Mutating a minibinder against TsaE

The target is the tRNA threonylcarbamoyladenosine biosynthesis protein TsaE from Gammaproteobacteria.

Target sequence: MQALGARLARALQAPPAGGCIIYLHGELGAGKTTLVRAILQGLGVSGRIKSPTYTLVEPYALPGGAMAYHFDLYRLADPEELEFLGVRDYFAADALALVEWPERGEGVLPAADVHIHIRYAEGGEGREVLLTPVAGGRHAWLATV

Starting binder sequence: GPGPYIIYRNGRIIWLSEKEFKKFKKKESKFEKKTPEKEQYKTYSKFMDKFEKELEKDRRRNR

Here is the predicted structure of the unmutated complex.
């Protein structure tokens, strides 16, 4: 996960620069939060990276002034709660959004640019990760991974 | 069309064309239907080994 996260972070910094909406899929404990932390660390986030399971979203200032937002929607009761949080600001054009449990926000979340599916292998010791571009999305950076 | 489809496995990147990805998803769906959920995590790696072998064979035949 650390190596993959570092590769994704480097690719996300490659031209053309811009925001991206990434949905992370996988069972509880599949490694979604671990991959998010590795990406944020690779983008230069210093200090503590905490899970937003109870806060729903955690903002991070990136070097260079852009923002990253880590969503964990596991505990989201109603997708309309995202509207009350003012989520439109979190999906600004130059922002990176990393969304765990995106199905909980169905109907309110914007379309993803990229889907990441994480699966266990052999009792969870190995990971299989599938990255899928979305047609019309901001995923040119995937070519540099 | 969309950017590349990527499988990260055992520290390796496997790039798939759209056609190859669609074939992967068909085979993965069949695996999920025929394998009890509690056993899927034990045998998914074997499914992937088989897919990679078939992918290599298909690429050689289509040259």
């Amino acid at each position: 996960m650390q190596a993959l996260g570092a590769r994704l972070a480097r690719a996300l910094q490659a031209p053309p620069a811009g925001g991206c909406i990434i949905y992370l899929h996988g069972e509880l404990g599949a490694g979604k939060t671990t991959l998010v932390r590795a990406i944020l660390q690779g983008l230069g986030v210093s200090g503590r990276i905490k899970s937003p399971t109870y806060t729903l979203v955690e903002p991070y200032a990136l070097p260079g002034g852009a923002m990253a937002y880590h969503f964990d929607l596991y505990r989201l009761a109603d997708p309309e709660e995202l509207e009350f949080l003012g989520v439109r600001d979190y999906f600004a054009a130059d922002a990176l959004a990393l969304v765990e449990w995106p199905e909980r926000g169905e109907g309110v979340l914007p379309a993803a640019d990229v889907h990441i599916h994480i699966r266990y292998a052999e009792g969870g010791e190995g990971r299989e990760v599938l990255l899928t571009p979305v047609a019309g999305g901001r995923h040119a950076w995937l070519a540099t991974v | 069309g969309p950017g590349p489809y990527i499988i990260y496995r055992n520290g390796r990147i496997i790039w798939l064309s759209e056609k190859e990805f669609k074939k992967f998803k068909k085979k993965e769906s069949k695996f999920e239907k025929k394998t009890p959920e509690k056993e899927q995590y034990k045998t998914y790696s074997k499914f992937m080994d088989k897919f990679e072998k078939e992918l290599e064979k298909d690429r050689r035949r289509n040259r």

Every structure and effect on binding here is computed, so each is a plausible estimate and not a measurement.

Q: In the binder, loop residue G3 hydrogen-bonds through its backbone to target H139, and I7, on the first strand, grazes target V129 and L130. What does G3→E + I7→K do?

A: It gives a far poorer predicted binder, which cannot be placed reliably on the target. Lysine may be unwelcome beside those nonpolar residues, or the loop may need glycine's flexibility.

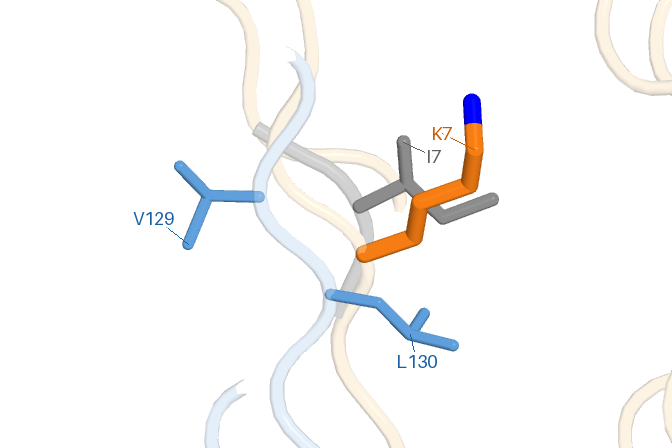
I7→K near target V129 and L130, with the old side chain gray, the new one orange and target residues blue. Each close-up shows one of several predicted models, with close polar atoms joined by dashes; only those that persist from model to model count as bonds in the text.

Q: Binder Y8, on the first strand, rests against target L4 and V129 and forms a backbone hydrogen bond with V129. How does G3→D + Y8→F fare?

A: It scores below the parent sequence, still the starting design. F8 keeps those contacts, while D3 touches target P133 and hydrogen-bonds to H139, so the contacts do not explain the drop.

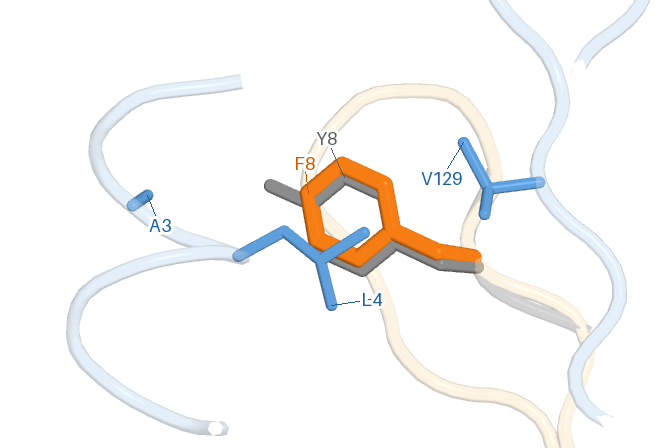
Y8→F beside target A3, L4 and V129.

Q: Binder M48, on the second helix, only brushes target E128. What happens with Y8→L + M48→S, which also removes the ring lying against target L4 and V129?

A: Computed binding goes down sharply, and no dependable complex emerges. Leucine may cover that nonpolar patch less well than a ring, though serine could also weaken the helix.

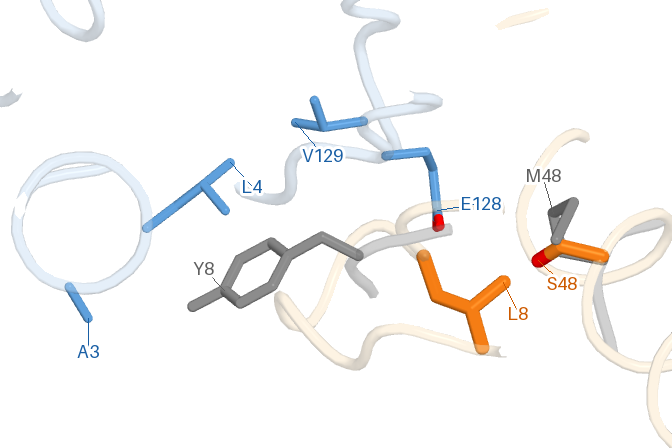
Y8→L + M48→S overlaid on the parent's pose, with target L4, E128 and V129.

Q: Binder P2 sits against target P133, next to the bond from G3 to target H139. Is P2→I + G3→V predicted to help or hurt?

A: It is predicted to be deleterious. I2 makes no lasting contact, and V3 touches target P133, H139 and L142 without the hydrogen bond. Binder I13 and Y41 gain contacts with target R7 and Y120, respectively, apparently too little to offset the altered loop.

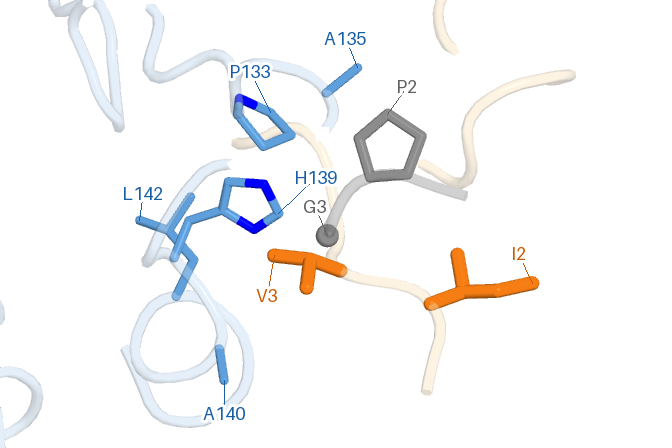
P2→I + G3→V near target P133, H139 and L142.

Q: Binder loop residue P4 lies against target L142 and A143. What comes of P4→D + Y8→F, which also trims the hydroxyl from the ring beside target L4?

A: The modelled interaction gets much weaker, leaving the binder's position uncertain. There are no reliable contacts to explain this, and neither mutation can be blamed alone.

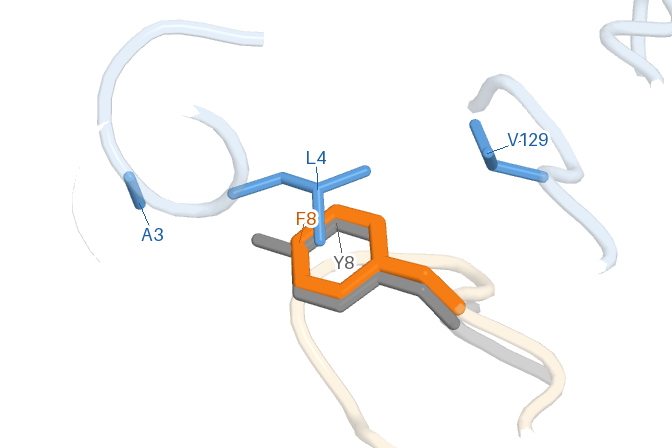
Y8→F with target A3, L4 and V129.

Q: Binder Y5, on the first strand, contacts target T132 and P133, while F21, on the first helix, contacts target L130 and T132. How does Y5→V + F21→Y compare with the parent sequence?

A: It is a better predicted binder and becomes the parent sequence. V5 keeps T132, and Y21 keeps L130 and T132. Binder Y41 settles against target Y120, A121 and E122, while G3 loses its hydrogen bond. Valine's preference for strands may help, but its share cannot be separated from that of Y21.

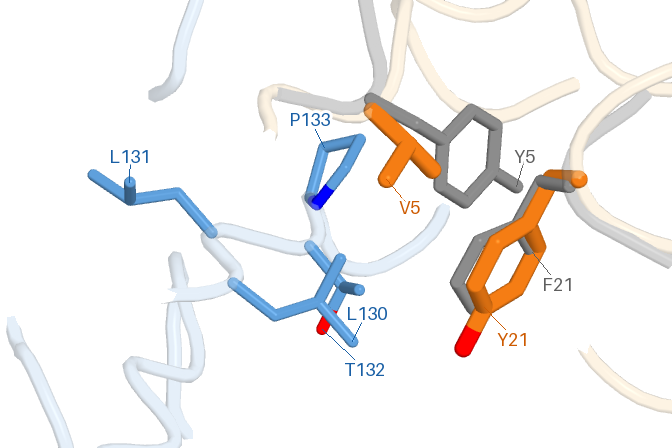
Y5→V + F21→Y along target L130, T132 and P133.

Q: Binder F24, on the first helix, leans on target L130, as Y8 does on target L4 and V129. What is the effect of Y8→S + F24→S?

A: The variant scores far below the parent sequence and finds no convincing placement. Small, polar serines probably cannot replace the nonpolar surface that the rings bury.

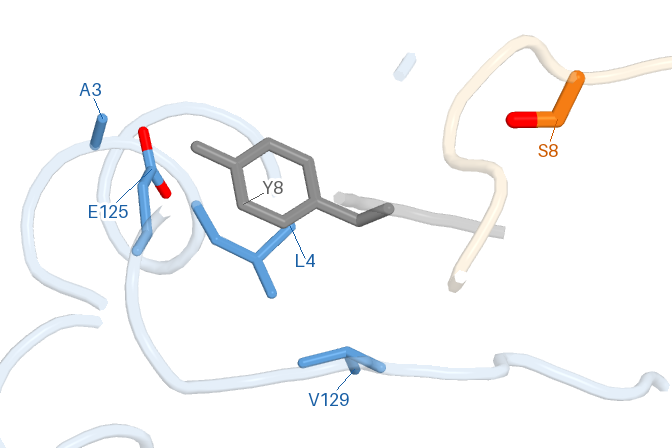
Y8→S overlaid on the parent's pose, with target A3, L4 and V129.

Q: Binder E32, on the first helix, forms a salt bridge with target R119, and I7 lightly touches target V129 and L130. What does I7→V + E32→R do?

A: Computed binding falls steeply, with no trustworthy arrangement of the pair. Reversing the charge plausibly turns attraction to R119 into repulsion, although the shorter valine may contribute.

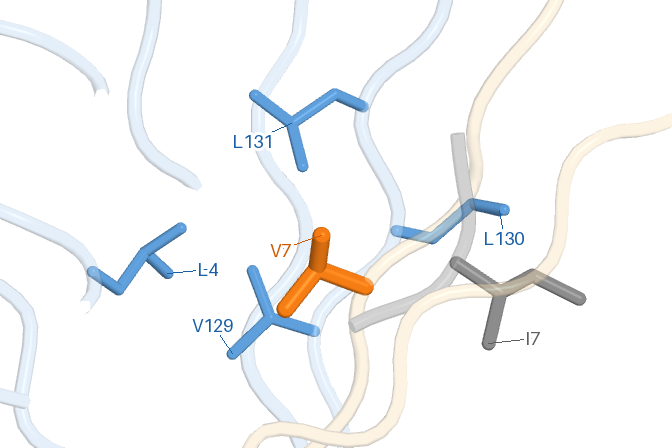
I7→V overlaid on the parent's pose, with target V129, L130 and L131.

Q: Binder P2 meets target P133, and V5 meets target T132. How do the larger side chains of P2→W + V5→I fare?

A: They are predicted to be strongly deleterious, and the binding mode becomes unclear. Tryptophan may be too bulky or lack proline's restraint on the loop, or isoleucine may crowd T132.

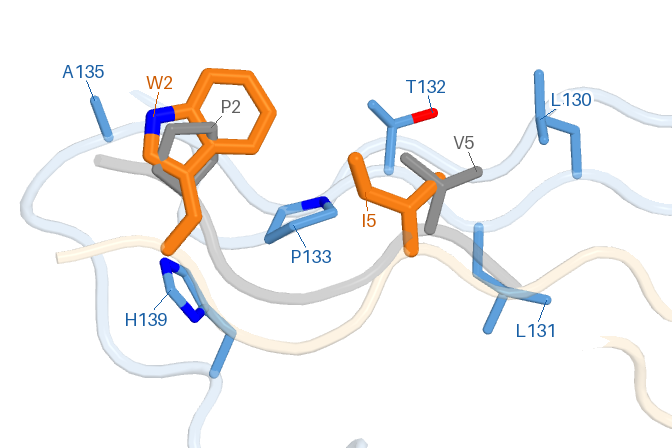
P2→W + V5→I near target T132, P133 and H139.

Q: Binder W15, on the second strand, lies against target A143 and V145. Y44, on the second helix, contacts target R119, A121 and E128. What follows from W15→R + Y44→R?

A: The modelled interaction gets stronger, and both mutations are carried forward. R15 hydrogen-bonds to the backbone of V145, and R44 lies along R119 while forming a salt bridge with E128. Binder R9 gives up E128 as M48 closes on it, G3 regains its bond to target H139, and I6 loses target L142. The new polar bonds seem to outweigh placing the arginines near the like charges of target R7 and R119.

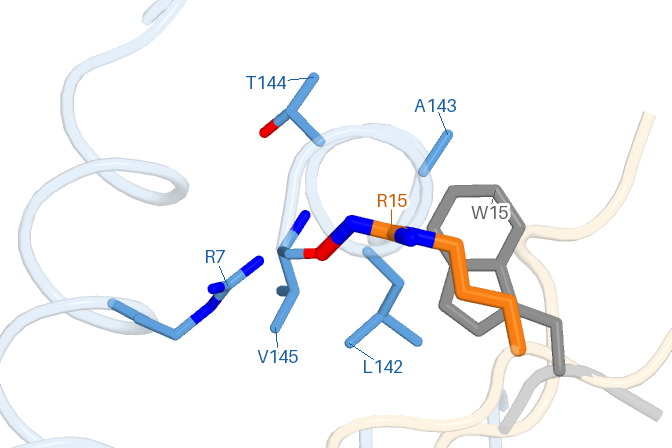
W15→R beside target R7, A143 and V145.

Q: Binder Y41, on the second helix, now only skims target E122, while R44 pairs with target E128. What does Y41→F + R44→K change?

A: Computed binding goes down. F41 stays marginal, and K44 loses the salt bridge and the snug fit with target R119 while remaining near its positive charge. Binder M48 also leaves E128, although R9 regains it and I7 meets target L130. Lysine may lack the reach and flat charged group that suit arginine here.

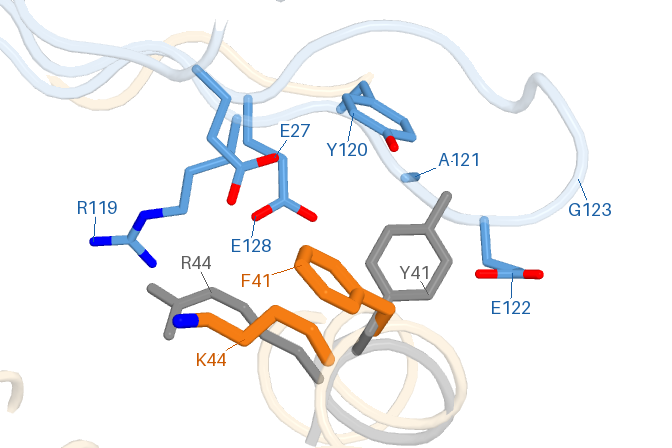
Y41→F + R44→K with target R119, E122 and E128.

Q: With binder P4 against target L142 and A143, and Y41 at the edge of target E122, how does P4→D + Y41→E turn out?

A: It scores above the parent sequence and replaces it. D4 merely grazes target P133, as E41 does E122, so the benefit may be indirect. Binder I6 recovers target L142, I7 gains target L130, P2 takes over the bond to target H139 from G3, and R15 is no longer close to target R7. P4→D fares badly in an earlier step, so its partner mutation or the surrounding sequence appears to matter.

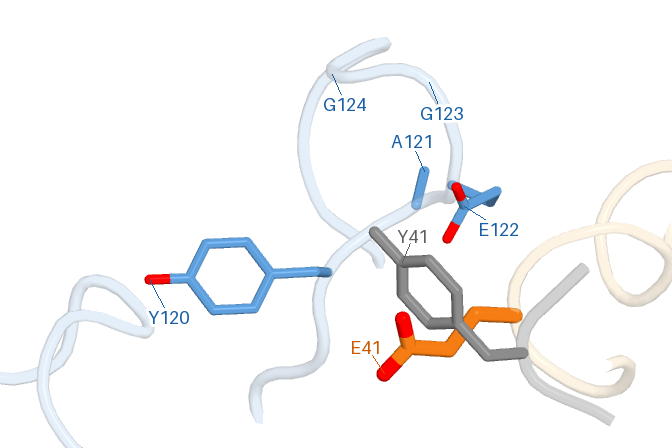
Y41→E near target A121, E122 and G123.

Q: Binder Y8 still contacts target L4 and V129, and E41 hardly reaches target E122. What is expected of Y8→F + E41→K?

A: It is predicted to be neutral, and the parent sequence stays. F8 keeps L4 and the backbone bond but loses its packing with V129, while K41 forms a salt bridge with target E27. A loss and a gain may cancel, or both may matter little.

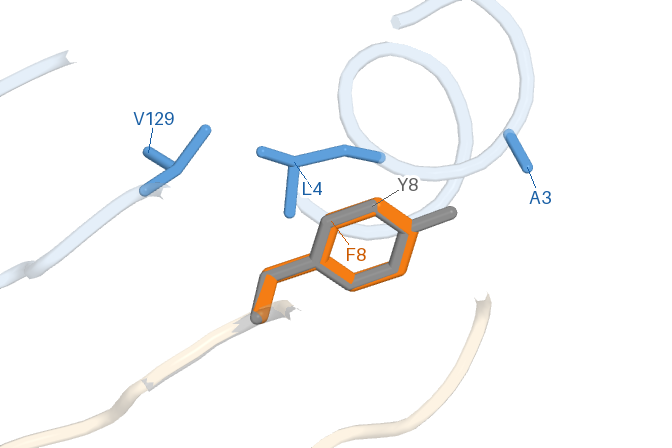
Y8→F next to target A3, L4 and V129.

Q: The backbone of binder P2 bonds to target H139, and Y8 covers target L4 and V129. Where does P2→A + Y8→R lead?

A: It yields a much poorer predicted binder with no well-defined position. Arginine probably suits the nonpolar patch badly, and alanine may loosen the loop.

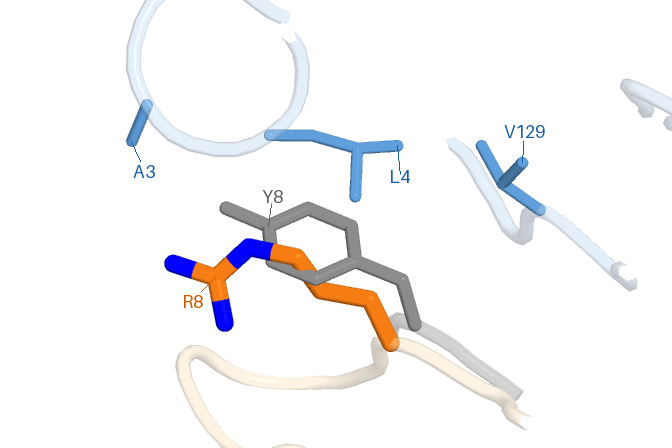
Y8→R overlaid on the parent's pose, with target A3, L4 and V129.

Q: Binder R15 now hydrogen-bonds to the backbone of target L142 and V145 and touches A143, while Y21 rests on target L130. What about R15→K + Y21→N?

A: The modelled interaction gets weaker. K15 bonds only to the backbone of A143, and N21 has no persistent target contact. Lysine likely cannot span backbone oxygens as arginine does, and asparagine seems too small and polar to cover L130.

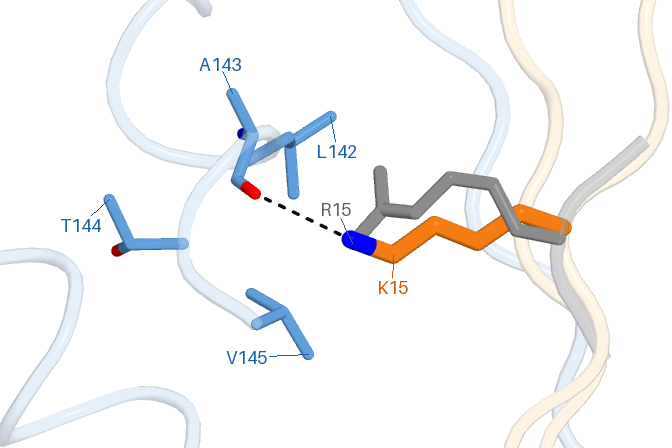
R15→K beside target L142, A143 and V145.

Q: On the first strand, binder I6 pairs its backbone with target L131 and nestles among L131, L142 and V145. Binder R9 just reaches target R127 and E128. How does I6→W + R9→N do?

A: It scores far below the parent sequence, and its placement is unreliable. Tryptophan may overfill the space that holds isoleucine and disturb the strand pairing, though N9 could share the blame.

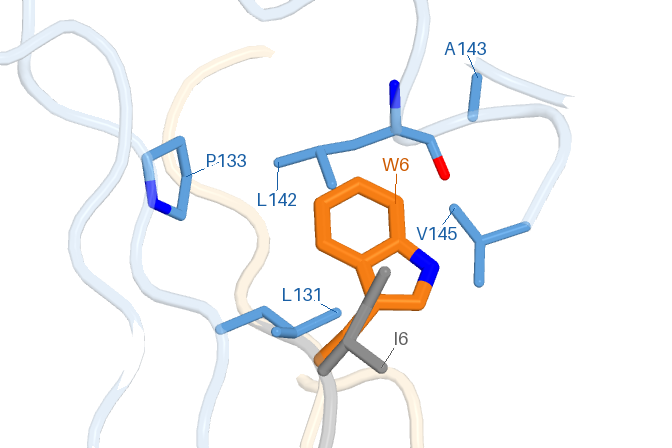
I6→W among target L131, L142 and V145.

Q: Binder loop residue N10 has no regular target partner, and K42, on the second helix, brushes target E122. What results from N10→Y + K42→D?

A: Computed binding goes down. Y10 scarcely meets target R127, D42 holds no contact, and binder R9 regains its salt bridge with target E128. The contacts offer no clear cause, though an acid near E122 may be unfavorable.

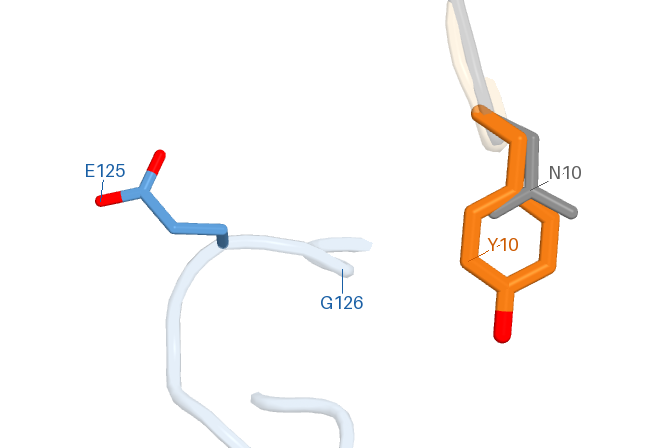
N10→Y near target E125 and G126.

Q: On the second strand, binder I13 lightly touches target R7 and V145, and R15 bonds to the backbone of target L142 and V145. What does I13→D + R15→V bring?

A: The pair is predicted to be highly deleterious, leaving no credible complex. Valine's side chain cannot donate hydrogen bonds, and aspartate may destabilize the strand.

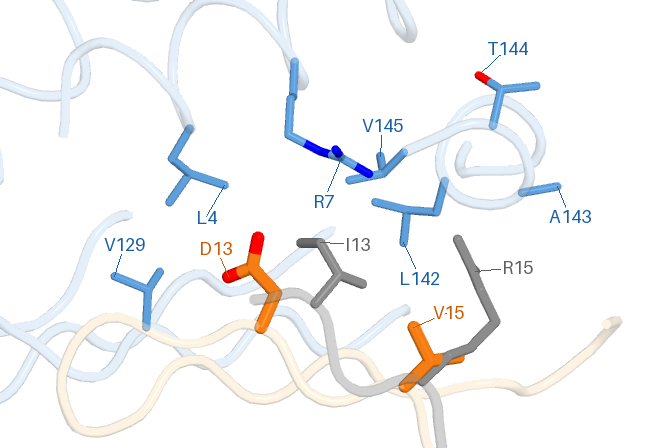
I13→D + R15→V overlaid on the parent's pose, with target R7, L142 and V145.

Q: Binder I6 sits among target L131, L142 and V145, and R15 bonds to the target backbone nearby. How does I6→E + R15→Q compare?

A: It is a far poorer predicted binder, with no settled position on the target. Burying a charge among nonpolar residues is probably costly, and glutamine may not reproduce arginine's bonds.

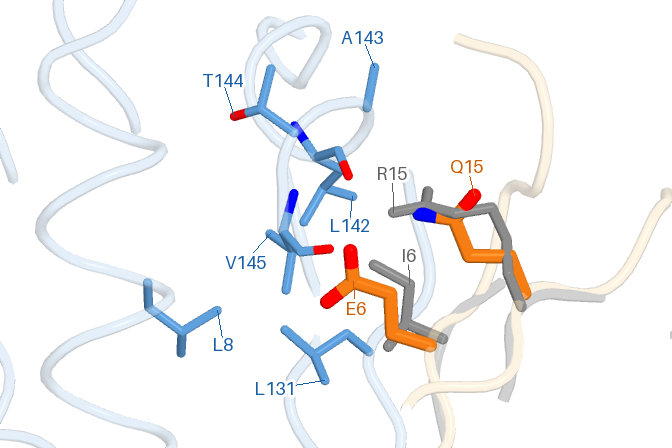
I6→E + R15→Q overlaid on the parent's pose, with target L131, L142 and V145.

The best design carries P4→D + Y5→V + W15→R + F21→Y + Y41→E + Y44→R. It is a far better predicted binder than the start, and its interface is modelled with confidence.

Final binder sequence: GPGDVIIYRNGRIIRLSEKEYKKFKKKESKFEKKTPEKEQEKTRSKFMDKFEKELEKDRRRNR

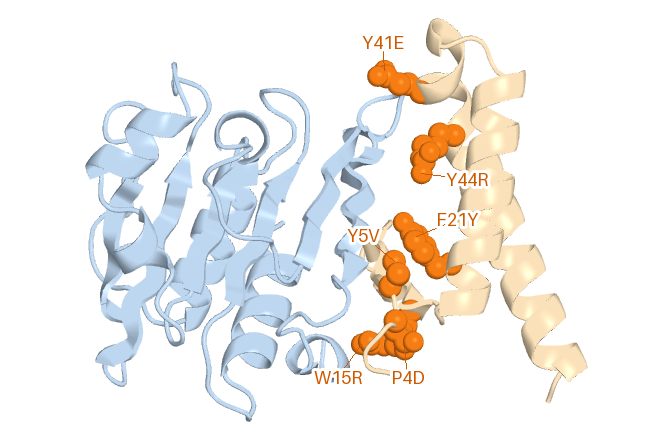
The whole final complex, with the target pale blue, the binder pale orange and side chains that differ from the start as orange spheres.

The predictions favor a binder strand that pairs with the target's strand, through backbone bonds from I6 to target L131 and from Y8 to target V129. They favor a medium-sized nonpolar side chain at position 6, facing target L131, L142 and V145, and an aromatic ring at position 8, over target L4 and V129. Binder V5, I7 and an aromatic residue at position 21 cover target L130, with V5 also reaching T132.

Around this core, the predictions favor arginine at position 15, bonding to the backbone of target L142 and V145, and at position 44, pairing with target E128 alongside binder M48. An acid on the first helix meets target R119 (E32 at the start, E28 in the final design), and binder P2 bonds to target H139. Position 41 appears to accept either charge.

Since every step changes a pair of residues, preferences at single positions remain inferences. With that caution, the predictions argue against bulk or charge at position 6, nonaromatic residues at position 8, small polar residues at positions 21 and 24, a positive charge at position 7 or 32, lysine in place of R15 or R44, and replacing P2 or G3.